# Fitting a minibinder to a DUF7336 protein

The surface this binder covers is made of β-strands and their connecting loops, with aromatic side chains scattered among acidic ones. It belongs to a DUF7336 domain-containing protein from Eubacteriales, and the sequence used may be just one domain. All structures and binding outcomes here are computed, not measured.

The target: MKCYLMYHIHVFEDETKDYKIIGVFTSYDKALDVKGKYSSELVGFKDYPSGFCIEEFEVVGLDVAKQRTVYVIFTYIYKDGEEEELSVIKIVRNKKEFKKFIKKYKSKYKIKKNQYFEYEEHNLNEKCWQEGFITYDCKYEGNI

The starting 86-residue minibinder: MPKFNPTPAQLEAAAELYRLLEEGKIKLPIDDPELEALVLELLRDPEASGGNIRVIAYFSKDGDTVFIVEIASPGKMRVIKARARR

In the starting model, the binder's fourth strand pairs with the backbone of target Ile134, Tyr136 and Cys138. Its second strand and N-terminal region lie near target Tyr76 and Tyr78. A script chooses the substitutions, always in the binder, and each trial is compared with the incumbent, the best design so far.

## Trial 1: P29G+F59M

With P29G+F59M, predicted binding comes out weaker than for the incumbent. Binder Pro29, in a loop, rests against target Tyr136, Asp137 and Cys138, whereas glycine only grazes Cys138. On strand 2, methionine trades the phenylalanine's contacts with target Tyr78 and Lys79 for one with Glu82. The binder shifts and finds new hydrogen bonds, but these apparently cannot make up for losing two rings. The starting design stays.

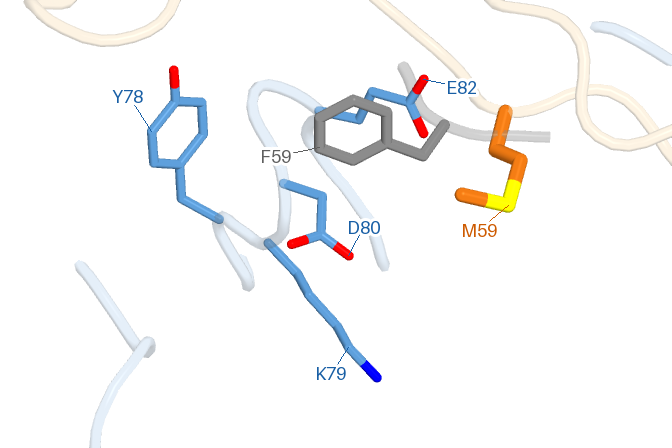
F59M near target Tyr78, Lys79 and Glu82, with the old side chain gray, the new one orange and target residues blue. Throughout, dashed lines are the polar contacts of just the one model drawn; only those that persist from model to model count as bonds in the text.

## Trial 2: T7S+K81R

T7S+K81R renders the binder far less sticky in the prediction. Binder Thr7, in the N-terminal loop, touches target Glu118, while Lys81 on strand 4 forms salt bridges with target Asp14 and Asp137. Both substitutions are chemically mild, yet the variant cannot be placed reliably on the target, so the cause is unclear. Neither is kept.

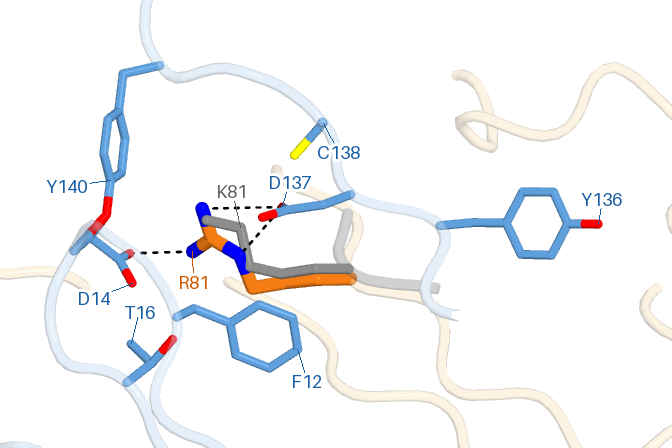
K81R beside target Phe12, Asp14 and Asp137.

## Trial 3: A57K+V66T+K81R

Once A57K+V66T+K81R is made, the binder is predicted to grip more tightly than the incumbent. On strand 2, Lys57 gives up alanine's contact with target Tyr78 and reaches the backbone of target Asp80 with a hydrogen bond. Thr66, on strand 3, settles against target Thr16, and Arg81 preserves the salt bridges. Binder Thr7, Ala9 and Gln10 also engage target Glu83.

No single substitution can claim the gain, and all three carry forward. Arginine evidently can fit at 81, which casts some suspicion on T7S in trial 2.

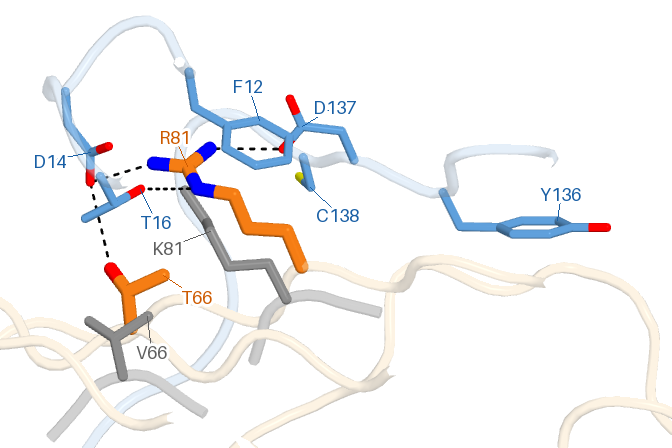
K81R and V66T with target Phe12, Asp14, Thr16 and Asp137.

## Trial 4: K61E+V79I+R83P

If you make K61E+V79I+R83P, predicted binding drops sharply, and no dependable complex emerges. In the incumbent, the binder's loop residue Lys61 pairs with target Glu15, and Arg83 on strand 4 pairs with target Asp14. Glutamate would turn the first attraction into repulsion. Proline removes the second, along with a backbone NH useful for strand pairing. Isoleucine meanwhile adds bulk where binder Val79 meets target Trp129 and Phe133. Any of these could matter, and all are dropped.

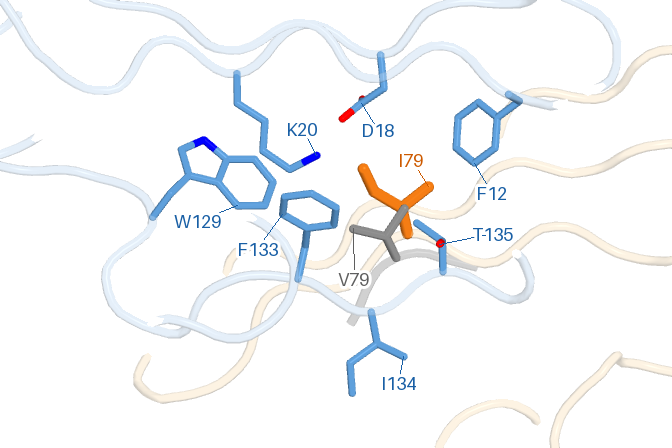
V79I among target Lys20, Trp129 and Phe133.

## Trial 5: M77I+V79I

When introduced, M77I+V79I severely impairs modelled binding. Both positions sit on strand 4. Ile77 loses methionine's contact with target Phe133 and its backbone hydrogen bond to target Ile134. Ile79 keeps its strand pairing but exchanges target Trp129 for Lys20. The substitutions preserve hydrophobicity, so shape is the likelier problem at this aromatic patch. The incumbent stands.

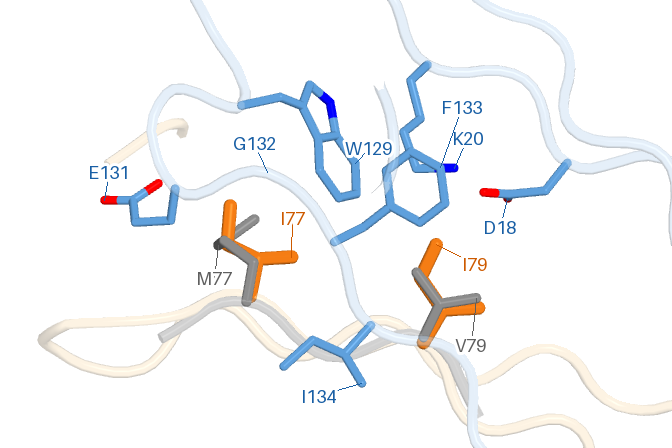
M77I and V79I against target Lys20, Trp129, Glu131 and Phe133.

## Trial 6: A9Q+R81I

With A9Q+R81I, computed binding comes out far weaker. Gln9, on helix 1, gains a hydrogen bond to target Tyr76 but loses alanine's contact with Glu83. Ile81 still touches target Phe12, yet cannot form salt bridges with Asp14 and Asp137. Removing a positive charge between these acids is a plausible cost, although binder Lys57 also loses its hydrogen bond. The pair is discarded.

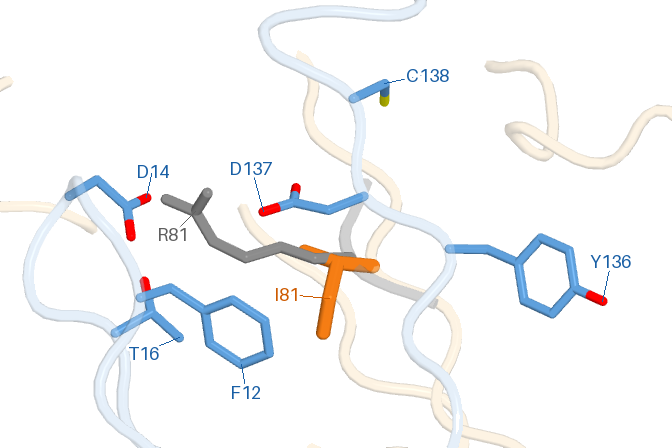
R81I with target Phe12, Asp14 and Asp137.

## Trial 7: A9L+L35F

A9L+L35F makes the modelled binder much less sticky. Leu9 stays against target Tyr76 and Tyr78 but loses Glu83. On helix 2, Phe35 touches target Tyr136 just as leucine does. Elsewhere, hydrogen bonds from binder Glu12 to target Tyr78 and from binder Lys57 to target Asp80 disappear. A larger residue at 9 may nudge this region out of place. Neither substitution stays.

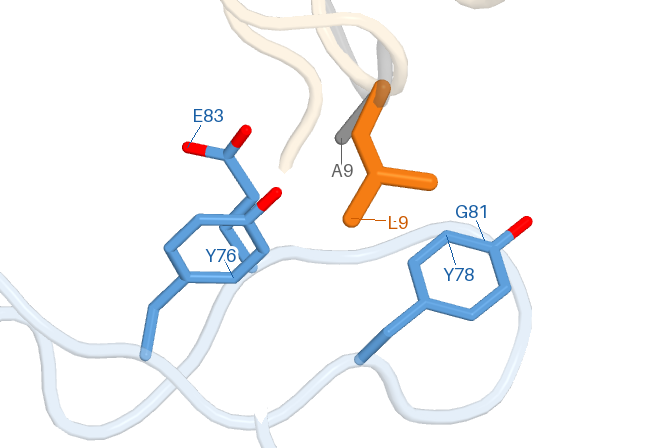
A9L beside target Tyr76, Tyr78 and Glu83.

## Trial 8: A9V+M77F+A84V

Once A9V+M77F+A84V is in place, the predicted grip is far looser. Val9 also loses target Glu83. Phe77 retains target Trp129 but not Glu131 or Phe133, suggesting that a rigid ring fits less well than flexible methionine. Late in strand 4, Val84 loses alanine's backbone hydrogen bond to target Glu141 and its contact with Asn143. With losses at every site, the blame cannot be divided. The incumbent remains.

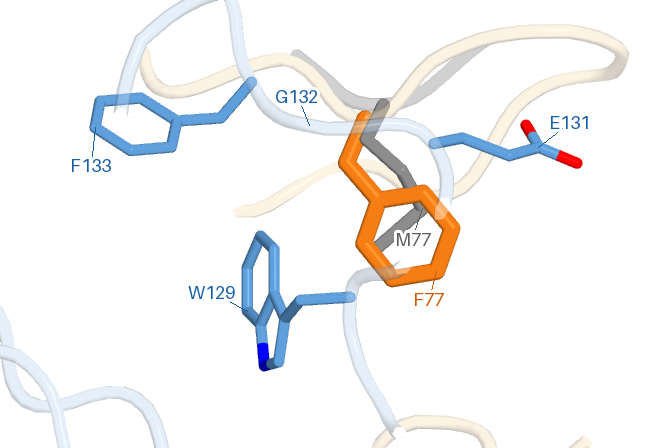
M77F near target Trp129, Glu131 and Phe133.

## Trial 9: A84L+R85F

Make A84L+R85F, and predicted binding goes down steeply. In the incumbent, binder Ala84 nestles against target Asn143 and Ile144, while the following loop residue, Arg85, only brushes this C-terminal tail. Two bulky hydrophobic groups may suit the largely polar stretch poorly, but there is no trustworthy model of the complex to check. Both are rejected.

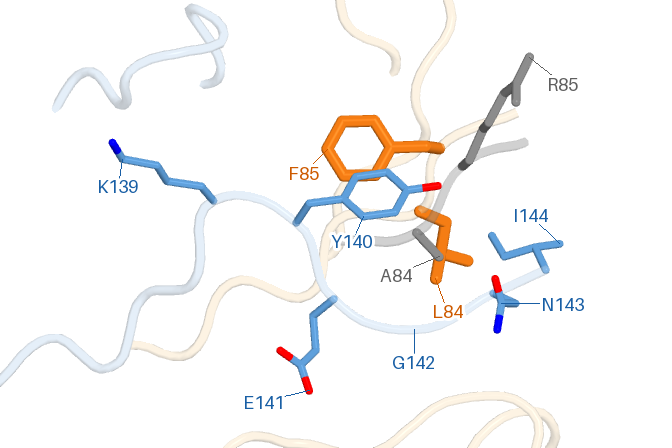
A84L and R85F overlaid on the earlier design's pose, near target Glu141, Asn143 and Ile144.

## Trial 10: A9K+L35Q+R54Y

Introducing A9K+L35Q+R54Y greatly impairs predicted binding and leaves the binder's placement uncertain. Lysine puts a long side chain into binder Ala9's spot by the target tyrosines. Glutamine makes the hydrophobic contact with target Tyr136 polar, and tyrosine on strand 2 removes binder Arg54's salt bridge to target Glu120. None carries forward. Every enlargement of Ala9 so far has fared badly, though always alongside other substitutions.

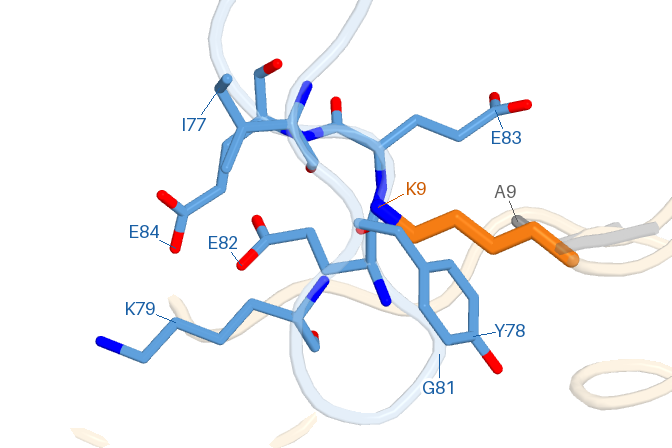
A9K overlaid on the earlier design's pose, near target Tyr78 and Glu83.

## Trial 11: F4H+I68V+E70A

With F4H+I68V+E70A, predicted binding is far weaker, with no convincing docked arrangement. Binder Phe4, in the N-terminal loop, and Glu70, on strand 3, both lean on target Trp129. Binder Ile68 touches target Phe12 and Asp18. Alanine would relieve Glu70's like-charge encounter with Asp18, but all three replacements are smaller, and lost packing may outweigh that relief. The incumbent is unchanged.

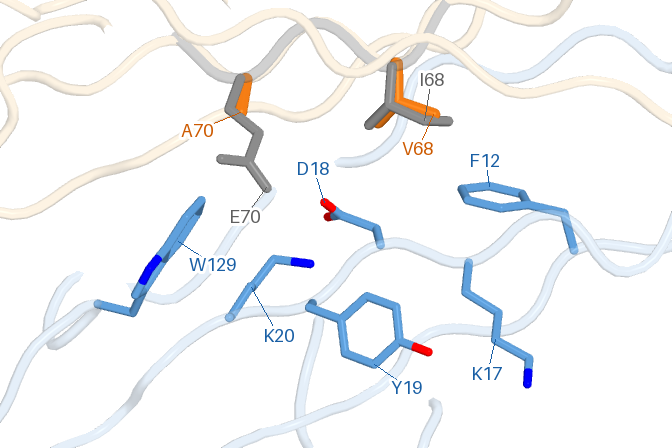
I68V and E70A overlaid on the earlier design's pose, with target Phe12, Asp18 and Trp129.

## Trial 12: F4M+E12F

F4M+E12F leaves the binder far less sticky by computation. Methionine removes the ring facing target Trp129, and phenylalanine on helix 1 cannot reproduce binder Glu12's hydrogen bond to target Tyr78. Either loss could be responsible, as the variant's position on the target is unresolved. Both substitutions are set aside.

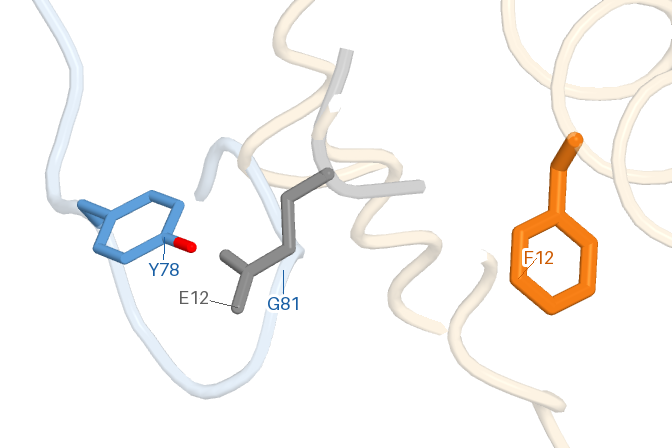
E12F overlaid on the earlier design's pose, beside target Tyr78 and Gly81.

## Trial 13: E12K+K57Y+F59S

Once E12K+K57Y+F59S is made, the binder is expected to hold on far more loosely. The substitutions all face one target hairpin, where binder Glu12 bonds to Tyr78, Lys57 bonds to the Asp80 backbone, and Phe59 lies against Asp80 and Glu82. Reversing one charge, removing another and stripping away a ring probably disrupts this fit, though no reliable structure shows how. The variant is dropped.

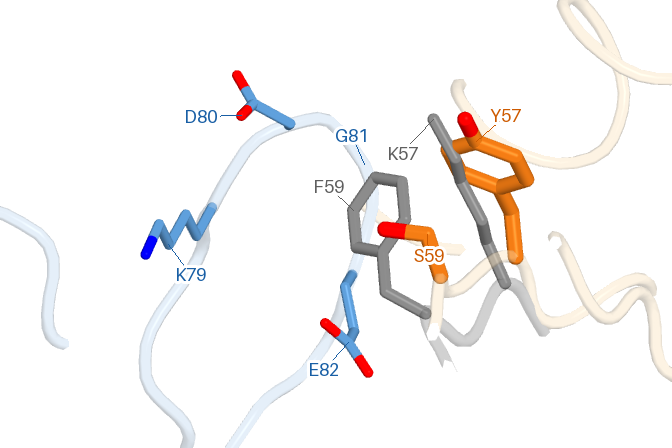
K57Y and F59S overlaid on the earlier design's pose, along target Lys79 to Glu82.

## Trial 14: K27N+E70K

If you make K27N+E70K, modelled binding falls a long way. Lys70 turns the repulsion with target Asp18 into a salt bridge and adds a hydrogen bond to the target Tyr19 backbone. However, binder Met77 and Val79 both lose target Phe133, and Asn27 on strand 1 gives up lysine's faint contact with target Glu141. An attractive charge pair may be costing more in nearby packing than it earns. The incumbent holds.

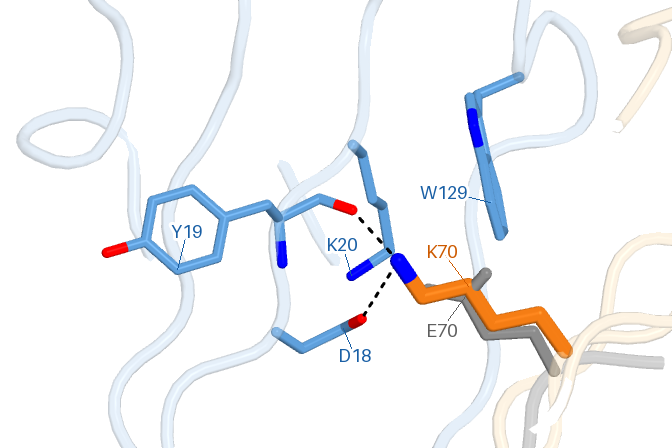
E70K with target Asp18, Tyr19 and Trp129.

## Trial 15: R78Y+I80L

When introduced, R78Y+I80L improves predicted binding. Both positions lie on strand 4 and touch target Tyr136. Tyr78 keeps that contact and adds target Ile134, while Leu80 keeps isoleucine's partner. An aromatic ring plausibly suits this hydrophobic face better than a charged arginine, but leucine's different shape may also contribute. The pair joins the incumbent.

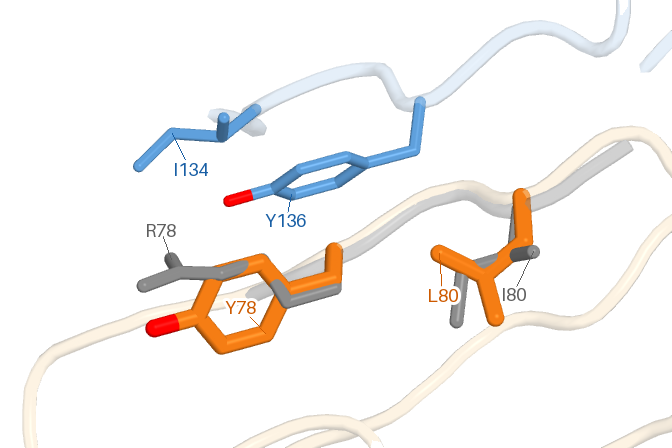
R78Y and I80L against target Ile134 and Tyr136.

## Trial 16: P29L+A84R

With P29L+A84R, computed binding comes out stronger. Binder position 29 moves from target residues 136–138 to Lys139 and Glu141, and forms a backbone hydrogen bond with Lys139. Unlike proline, leucine has a backbone NH, which may enable this pairing.

Binder Ala84 by now only skims target Ile144, whereas arginine lies along target Tyr140 and hydrogen-bonds to Asn143. Binder Ile26 also gains target Tyr140 and Gly142. A firmer hold on the tail seems to outweigh lost contacts at binder Thr66 and Tyr78, and both substitutions are kept.

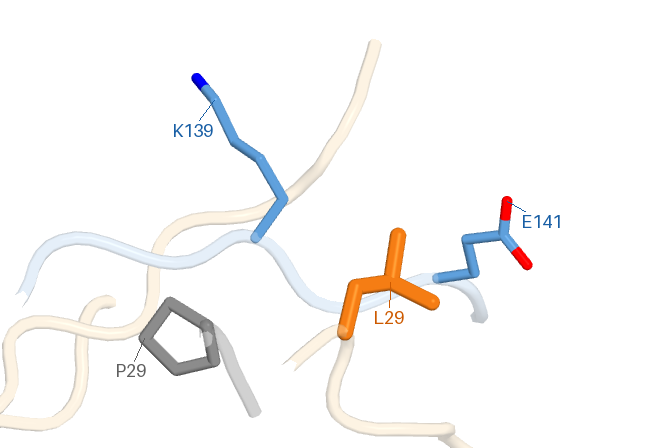
P29L near target Lys139 and Glu141, with the old binder overlaid on the new pose.

## Trial 17: I26A+R84A

I26A+R84A renders the binder less sticky in the prediction. Ile26 on strand 1 and Arg84 on strand 4 both contact target Tyr140, and neither alanine maintains any target contact. Binder Phe59 also loses its backbone hydrogen bond to target Glu82. The result supports a role for the hold on the tail without separating the two side chains. The incumbent is retained.

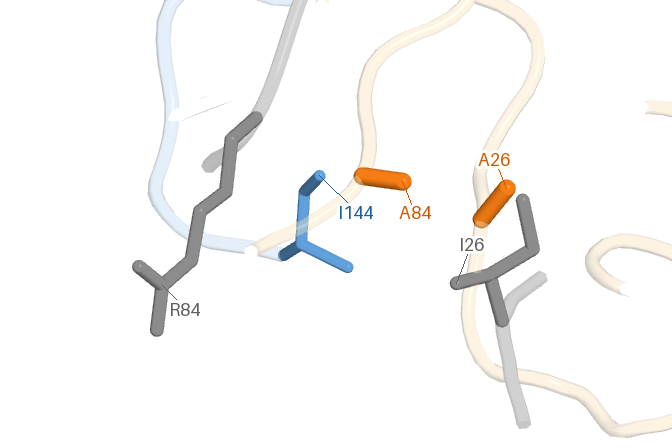
I26A and R84A near target Ile144, with the old binder overlaid on the new pose.

## The resulting design

The best design comes from trial 16 and carries P29L+A57K+V66T+R78Y+I80L+K81R+A84R. It is predicted to bind far better than the start, with a confidently modelled interface.

Its sequence: MPKFNPTPAQLEAAAELYRLLEEGKIKLLIDDPELEALVLELLRDPEASGGNIRVIKYFSKDGDTTFIVEIASPGKMYVLRARRRR

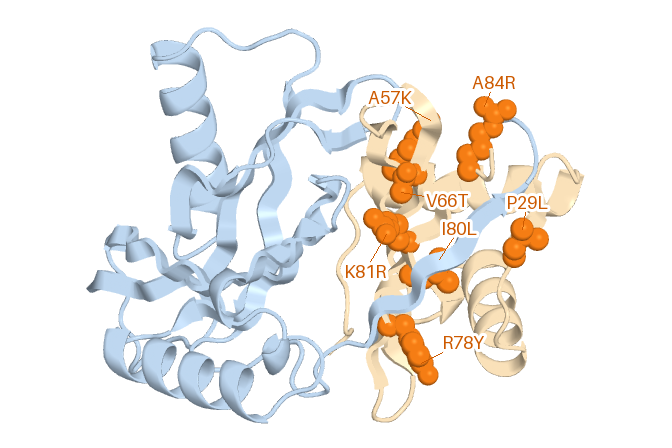
The final complex, with the target pale blue, the binder pale orange and side chains that differ from the start as orange spheres.

## What this target wants

The predictions favor backbone pairing between binder strand 4 and target residues 134–140, supplemented by binder residues 25–29 along the target's tail. Because substitutions were tested in groups, the side-chain preferences are inferences.

At target Trp129 and Phe133, the models favor a close hydrophobic fit from binder Phe4, Met77 and Val79. Binder Leu35, Tyr78 and Leu80 suit the face formed by target Ile134 and Tyr136. Positive charges at binder 61, 81 and 83 complement target Glu13, Asp14, Glu15 and Asp137. The hairpin around target Tyr78 appears to prefer a small Ala9, hydrogen bonds from Glu12 and Lys57, and a ring at 59. The tail favors a non-proline residue such as leucine at binder 29, with Ile26 and a long, polar Arg84 against target Tyr140.

The predictions argue against enlarging binder Ala9, reshaping 77 or 79, removing the positive charges, placing bulky hydrophobic residues at 84 and 85, or gaining a salt bridge at the expense of aromatic packing.